Substitutions in a nanobody designed against a Myxococcus FHA domain-containing protein

The target was an FHA domain-containing protein from Myxococcus: MSQIAVHIEDTRTGQVETRYVDNLEARCSRETGIVIGSAEDCDIVLTSPDVCAHHARWYPGGYHRFVLLLDEDAVIHNSRGDPYRGGETLRVDHRPFQIGPFIISI

The starting nanobody, numbered sequentially along its chain, was: QVQLVESGGGLVQVGGSLRLSCVVSGSVSSLDDVGWYRQAPGKRREMVADIFDDDYIYYAGSVKGRFTISRDNAKKTSYLQMNNVKPEDTGVYYCRLKLSSAYWGQGTQVTVSS

A model of the two together, with the target as the first chain:
Amino acid sequence: MSQIAVHIEDTRTGQVETRYVDNLEARCSRETGIVIGSAEDCDIVLTSPDVCAHHARWYPGGYHRFVLLLDEDAVIHNSRGDPYRGGETLRVDHRPFQIGPFIISI
Amino acid sequence: QVQLVESGGGLVQVGGSLRLSCVVSGSVSSLDDVGWYRQAPGKRREMVADIFDDDYIYYAGSVKGRFTISRDNAKKTSYLQMNNVKPEDTGVYYCRLKLSSAYWGQGTQVTVSS
């Protein structure tokens, strides 16, 4: 069973936490991915008005990287601050990305 | 100034094949993050396939195994080979190049007929 540590900083409070995500390969085969968003049914819940209910879906991306598929209303900034918007894909590695007030690294 | 022009769309029969091209012009040295999206009538635009800077390719589940994305950096062109097309593949296909900002083409219509 593979497990990925997700580091989350809430820039509003300075709080930092680590969450763990399991069974990435099984979720990929079900085409649901790992759901990140403000809704309670997300695998990673980020509470903010700047976070969509189902903001992004997170899939394995090979080479120790991942692919985020953004919801049509979502915005994510990569480590350089470049915006990615609705329906786009973002390839992530160890460098952080930002969803609303949350800085996330894997 | 970066511009993207899609071509190769048209009418194709169910089970048939079609190849789309996206030519990028302007001051671009390589197509590090280039992809294809589509929009069917009454639906929002959805991702189809993407090639990233390390040559990793991601396909939407609905097209995986049927479509193949490629790029030719010397020609500044991306291709989408569409095989075994289905009625649900009908739509306008857009090429996207991601630099700091996203650049989009005007789209090319693909219509799958039975």
């Amino acid at each position: 069973m593979s497990q990925i540590a997700v580091h989350i900083e809430d820039t509003r409070t300075g709080q930092v936490e680590t969450r763990y995500v399991d069974n990435l390969e099984a979720r990929c085969s079900r085409e649901t991915g790992i759901v990140i968003g403000s809704a309670e049914d997300c695998d990673i819940v980020l509470t903010s008005p700047d976070v969509c209910a189902h903001h992004a879906r997170w899939y394995p991306g090979g080479y120790h990287r991942f692919v985020l598929l953004l919801d049509e209303d979502a915005v994510i900034h990569n480590s350089r601050g470049d915006p990615y918007r609705g329906g786009e894909t973002l390839r992530v590695d160890h460098r952080p990305f930002q969803i609303g007030p949350f800085i996330i690294s894997i | 100034q970066v511009q993207l022009v899609e071509s190769g769309g048209g009418l194709v029969q169910v089970g048939g094949s079609l190849r789309l091209s996206c030519v990028v012009s302007g001051s671009v040295s390589s197509l590090d993050d280039v992809g294809w999206y589509r929009q069917a009538p009454g639906k929002r635009r959805e991702m189809v396939a993407d090639i990233f800077d390390d040559d990793y390719i991601y396909y939407a589940g609905s097209v995986k195994g049927r479509f193949t994305i490629s790029r030719d950096n010397a020609k500044k062109t991306s291709y989408l080979q569409m095989n075994n097309v289905k009625p649900e593949d009908t739509g306008v296909y857009y090429c996207r190049l991601k630099l700091s900002s996203a650049y989009w083409g005007q789209g090319t219509q693909v219509t799958v007929s039975s």

Nothing was measured; all structures and effects on binding are model predictions.

Y56N+R96P was evaluated for its effect on binding, and the prediction was strongly unfavorable. In the starting design, Y56 of CDR2 lay against target G61, G62, Y63 and R91, while R96 of CDR3 formed a salt bridge with target E88. Asparagine offers no broad ring and proline no charge, so either loss could explain why the variant could not be placed reliably.

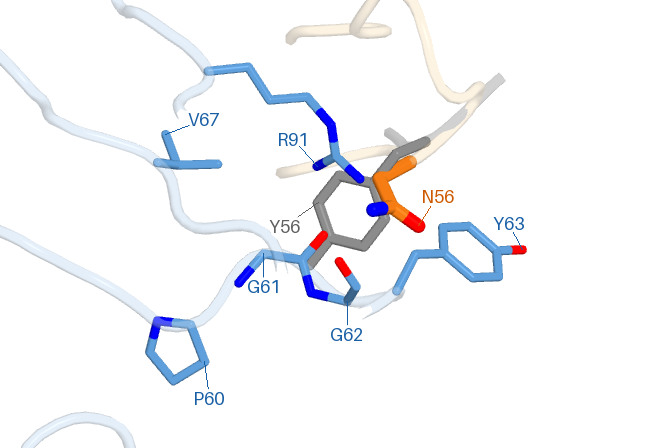
Y56N overlaid on the parent pose near target G61, G62, Y63 and R91, with the old side chain gray, the new one orange and target residues blue. The close-ups each come from a single predicted structure, whose polar contacts are dashed; the text goes by what most predictions agree on, which may be fewer bonds.

With Y56F+Y58L, both in CDR2, the predicted hold on the target was neither tighter nor looser. F56 rested on target P60, G61, V67 and R91, and L58 kept the tyrosine's contacts with target Y59 and V67. Binder D50 also settled against target T89. Nonpolar bulk seemed sufficient at both positions, but the parent sequence was retained.

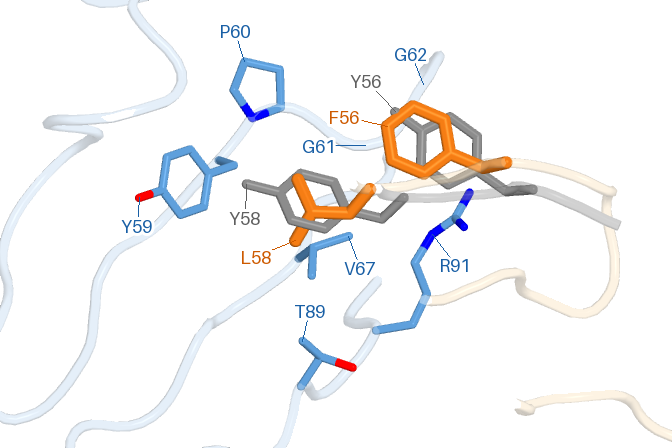
Y56F+Y58L with target Y59, P60, G61, V67 and R91.

Predicted binding by D54N+Y56R trailed far behind that of the parent sequence. D54 in CDR2 had formed salt bridges with target R65 and R91. Asparagine removed its negative charge, and R56 added a positive one near the same arginines. Poor charge matching may be why no dependable pose emerged.

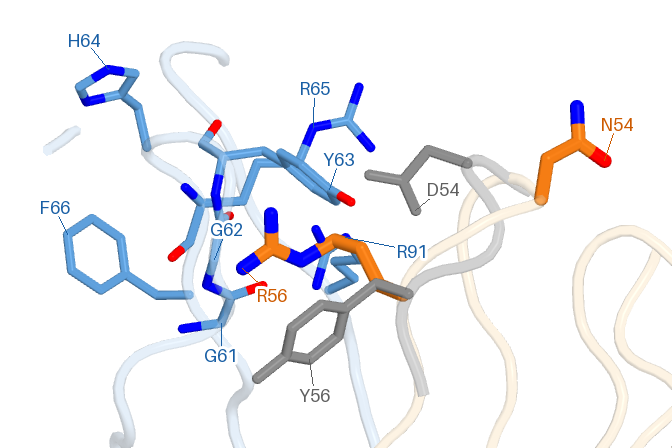
D54N+Y56R overlaid on the parent pose near target G61, G62, R65 and R91.

For K98R+S101R, both in CDR3, the binding prediction was greatly improved. R98 kept the lysine's hydrogen bond to the backbone of target P83 and its contact with target Y84, and added a salt bridge to target E88. Position 101 had no lasting contact before or after. Arginine's longer reach at 98 was the likelier cause, though the substitutions were not separated. Both were carried into the new parent sequence.

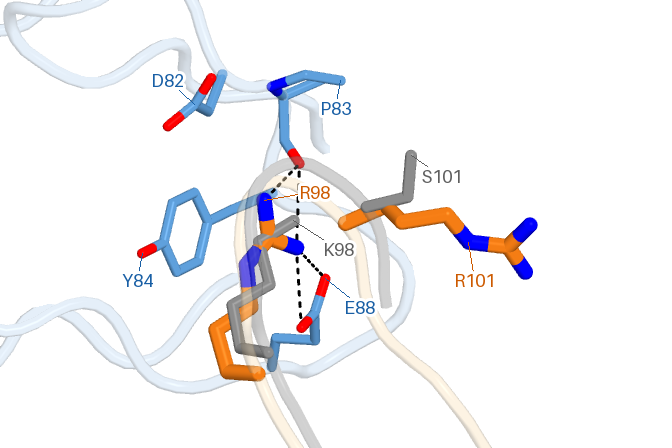
K98R+S101R with target D82, P83, Y84 and E88.

The F52D+D54E form was predicted to grip the target much less tightly. F52 in CDR2 had lain against target V67 and R91, and D54, in this parent sequence, paired with R91 alone. The variant had no trustworthy pose. Glutamate preserved the charge at 54, so its extra length or the loss of the ring at 52 may have been responsible.

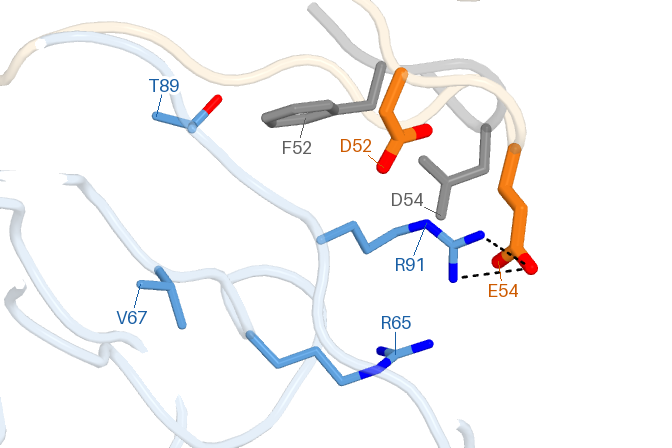
F52D+D54E with target R65, V67, T89 and R91.

R96K+R98Y received a strongly unfavorable binding prediction. Both binder arginines had formed salt bridges with target E88. Tyrosine is uncharged, and lysine, although positive, lacks arginine's flat, hydrogen-bonding guanidinium group. Weaker pairing with E88 was a plausible cause, but the model gave no reliable arrangement to inspect.

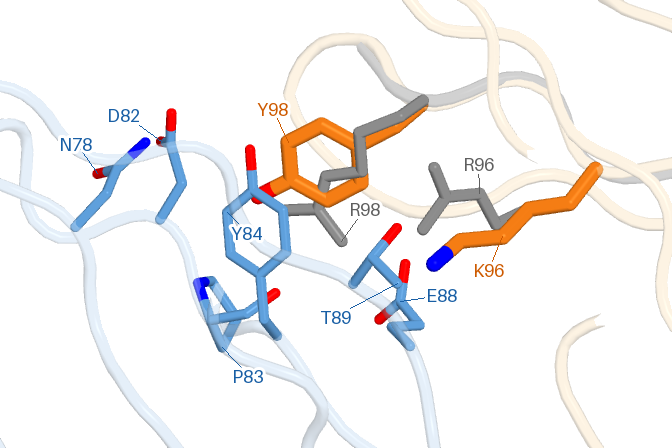
R96K+R98Y overlaid on the parent pose near target P83, Y84, E88 and T89.

D54K+Y58V made the predicted hold far looser. K54 lost the salt bridge to target R91, as expected from a charge reversal, and found no lasting partner. The binder shifted, with V58 meeting target H64 and F66 instead of Y59 and V67. Binder Y37 and F52 gained contacts with target T89, but F52 left V67, binder R44 left target E72, and Y56 lost its hydrogen bond to the backbone of target P60.

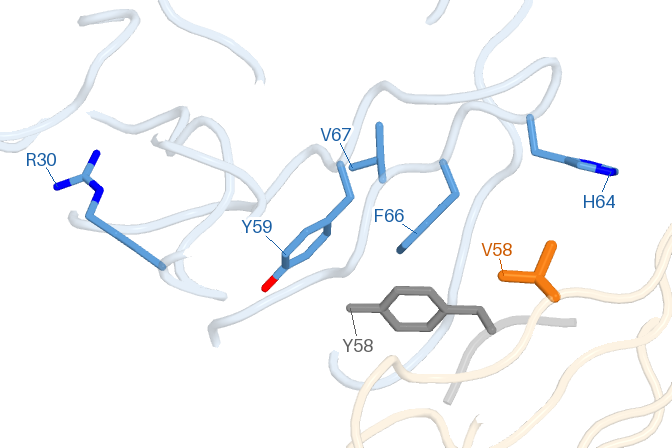
Y58V with target Y59, H64, F66 and V67.

Modelled binding by Y56R+S100K fell short of the parent sequence's. R56 gave up the tyrosine's contacts with target P60, G61, G62 and R91 for Y63 and H64, landing near the like-charged target R65. The pose moved, and binder F52 and Y58 came off target V67 despite a new salt bridge from binder D53 to R91. Position 100 in CDR3 only grazed target D82 and P83 either way, which suggested that R56 was the main problem.

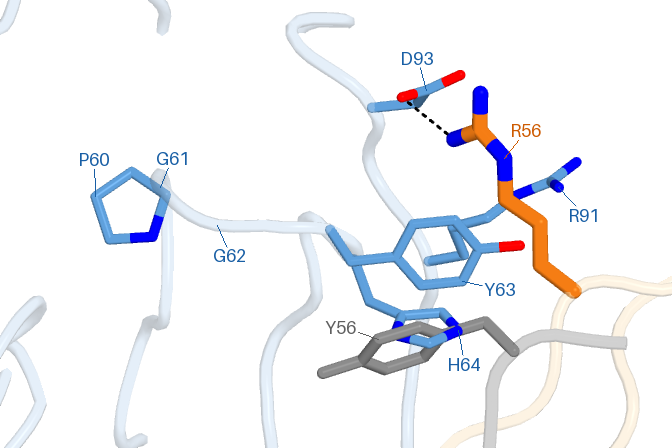
Y56R with target P60, G61, Y63, H64 and R91.

For D54W+R98L, predicted binding was severely weakened. Large nonpolar side chains replaced charged ones that had paired with target R91 and E88, respectively. Neither replacement can form a salt bridge, which may explain why the binder found no convincing placement.

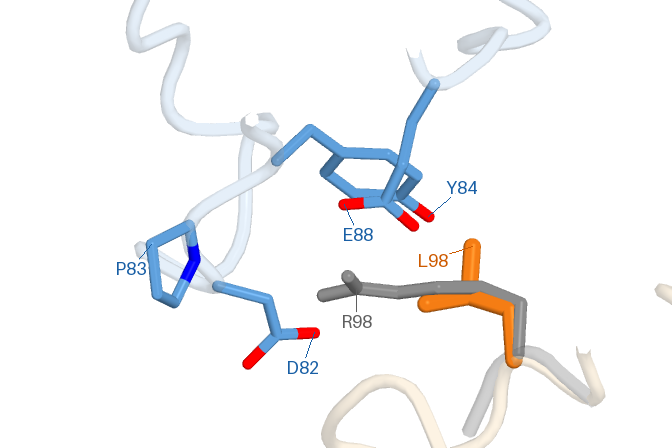
R98L overlaid on the parent pose near target P83, Y84 and E88.

The F52P+R96Q form was expected to grip far less tightly. Proline removed the aromatic ring that had covered target V67 and R91, and it also constrains the backbone. Glutamine can hydrogen bond but cannot balance the charge of target E88. The pose was too uncertain to show which mattered more.

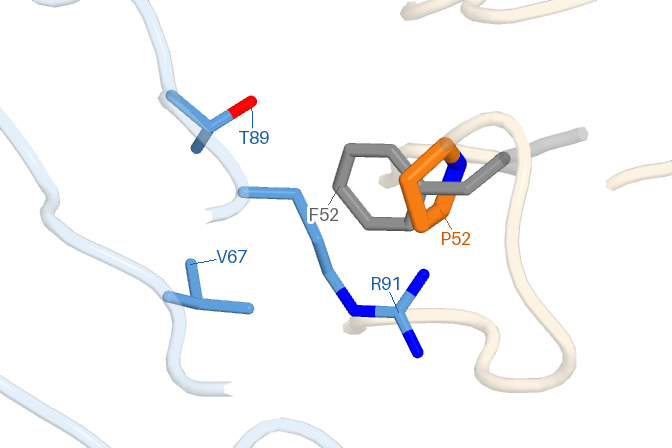
F52P overlaid on the parent pose near target V67, T89 and R91.

F52Y+R98K was evaluated, and the predicted effect on binding was unfavorable. Y52 kept the contacts with target V67 and R91 and added a hydrogen bond to target T89. K98 still reached target P83 and Y84 but lost the salt bridge to E88. That loss mirrored the earlier gain with K98R and strengthened the case for arginine, although Y52 could have contributed.

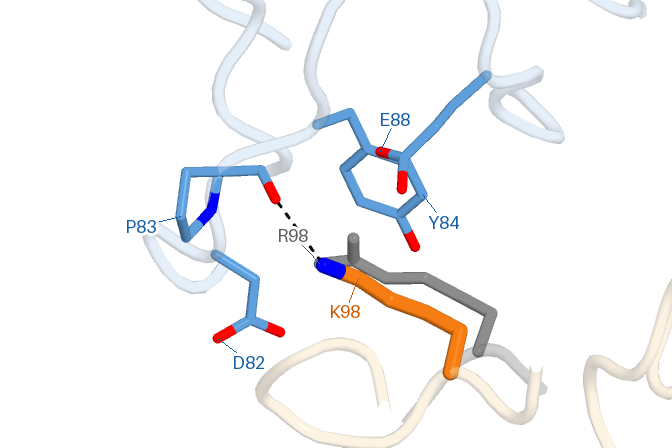
R98K with target D82, P83, Y84 and E88.

With F52Y+D54Y, the predicted hold was much looser. Tyrosine at 52 had just proved able to keep its contacts with target V67 and R91, yet this variant could not be positioned with confidence. Suspicion therefore fell on Y54, a bulky neutral ring replacing the carboxylate that had paired with R91.

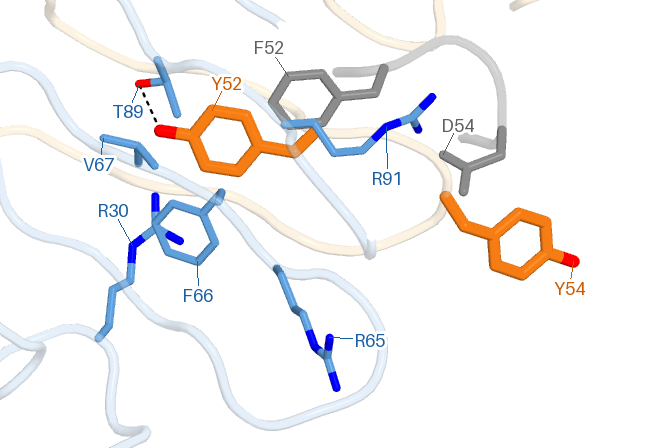
F52Y+D54Y with target R65, V67, T89 and R91.

Predicted binding by Y56N+R98V lagged far behind the parent sequence's. Asparagine is too small to cover the stretch from target P60 to G62 as tyrosine had, and valine is short and uncharged where arginine had reached target P83, Y84 and E88. With both sites altered, no reliable complex was obtained.

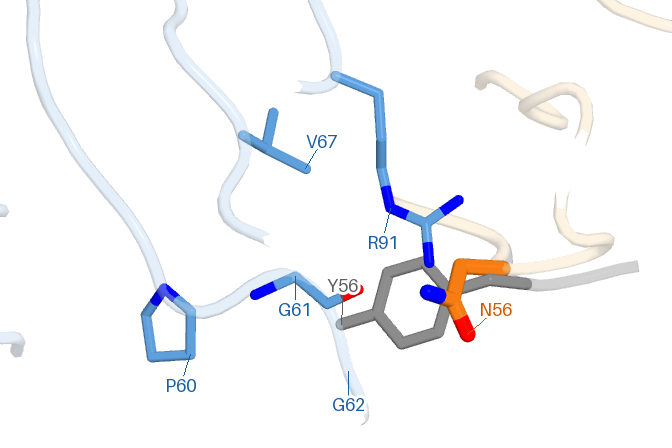
Y56N overlaid on the parent pose near target P60, G61, G62 and R91.

For D54E+R96L, the binding prediction was sharply weakened. Leucine could not replace the salt bridge from R96 to target E88, and glutamate lengthened the side chain facing target R91. The placement was again uncertain. Both D54E variants also carried a drastic second substitution, so glutamate's own effect remained unknown.

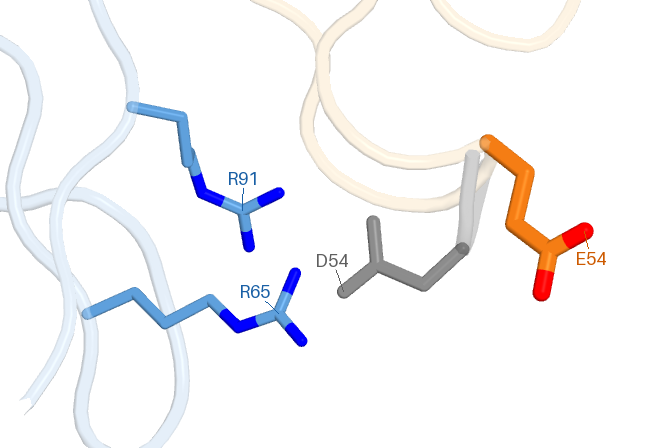
D54E overlaid on the parent pose near target R65 and R91.

The Y58F+R96P form was predicted to grip less tightly. F58 kept target Y59 and V67 and also touched T89, and binder D53 gained a salt bridge to target R91. P96, however, had no lasting contact in place of the arginine's bridge to target E88, the likely cost. This pose survived where that of Y56N+R96P had not, hinting that Y56N did harm of its own, though the parent sequences differed.

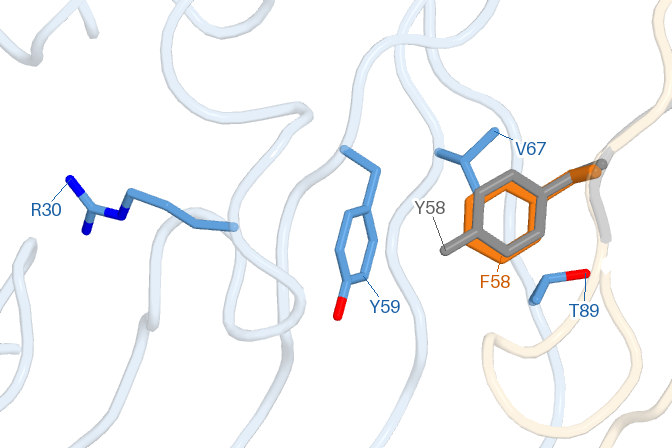
Y58F with target Y59, V67 and T89.

F52W+Y58L received a favorable binding prediction. The larger ring of W52 kept target V67 and R91 and extended to T89, while L58 held V67 but let go of target Y59. Elsewhere, binder D50 settled against T89, Y56 against target P60, and R96 hydrogen bonded to the T89 backbone. Since Y58L had appeared in a neutral variant, tryptophan was the likelier contributor, perhaps helped by a smaller neighbor. This variant became the parent sequence.

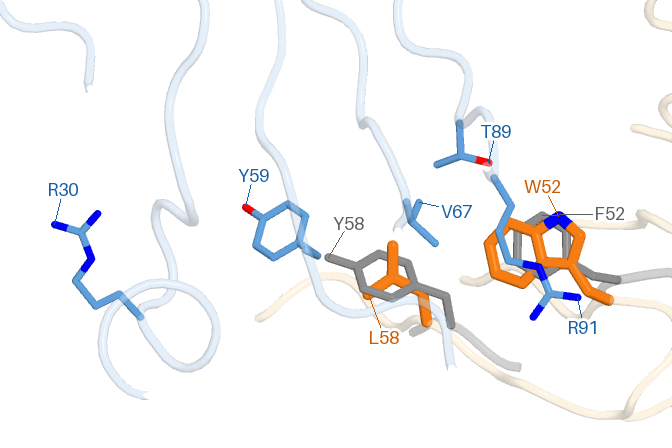
F52W+Y58L with target Y59, V67, T89 and R91.

D50G+R96E left the predicted hold far looser. Glycine removed the CDR2 side chain that had touched and hydrogen bonded to target T89. Glutamate put a negative charge where R96 had paired with target E88, probably turning attraction into repulsion. No credible pose remained.

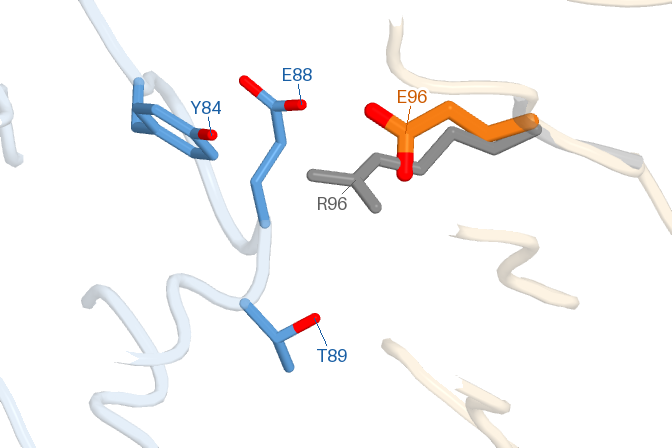
R96E overlaid on the parent pose near target Y84, E88 and T89.

Modelled binding by W52F+L99G trailed that of the parent sequence. F52 retained target V67 and R91 but no longer reached T89. In CDR3, L99 had lacked any lasting contact, and G99 only brushed target Y84. Binder D53 gained a salt bridge to target R65. The result supported tryptophan at 52, though glycine may also have made CDR3 more flexible.

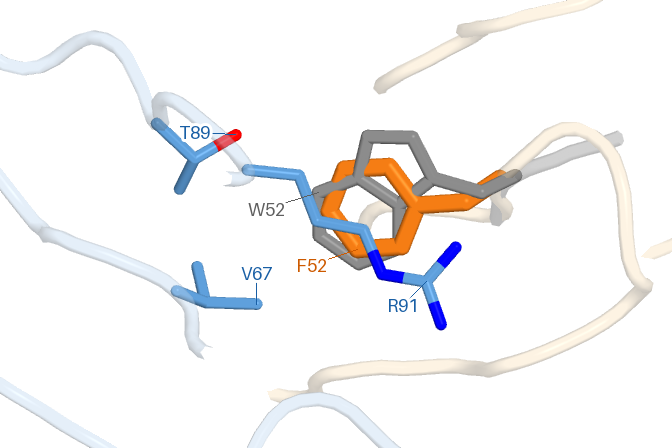
W52F with target V67, T89 and R91.

The best design carried F52W+Y58L+K98R+S101R and was predicted to bind far better than the starting nanobody, with a confidently modelled interface. Its sequence was: QVQLVESGGGLVQVGGSLRLSCVVSGSVSSLDDVGWYRQAPGKRREMVADIWDDDYILYAGSVKGRFTISRDNAKKTSYLQMNNVKPEDTGVYYCRLRLSRAYWGQGTQVTVSS

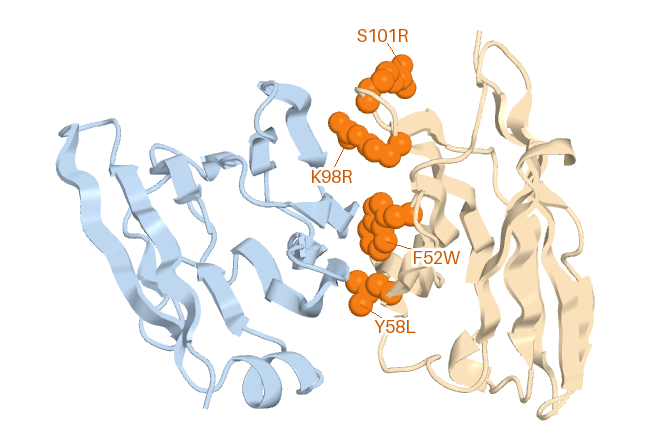
The final complex, with the target pale blue, the binder pale orange and side chains that differ from the start as orange spheres.

The predictions favored a binder that met the target's strand surface with matched charges and broad rings. Target E88 was best served by arginines at binder positions 96 and 98, which also reached the backbones of target T89 and P83. Target R91 paired with binder D53 and D54. Between these charged sites, tryptophan at 52 spanned target V67, T89 and R91, and an aromatic ring at 56 covered the stretch around target G61. Position 58 accepted leucine or tyrosine against V67. Binder D50 hydrogen bonded to T89, while framework residues Y37, R44 and M47, never varied, contacted target E88, T89, E72 and L69. R101 made no lasting contact, so its value was unclear.

The predictions argued against replacing D54, R96 or R98, even with residues of the same charge, against a positive charge at 54 or 56 near the target's arginines, and against losing the rings at 52 or 56. Because every variant paired its substitutions, these preferences remained inferences from recurring patterns.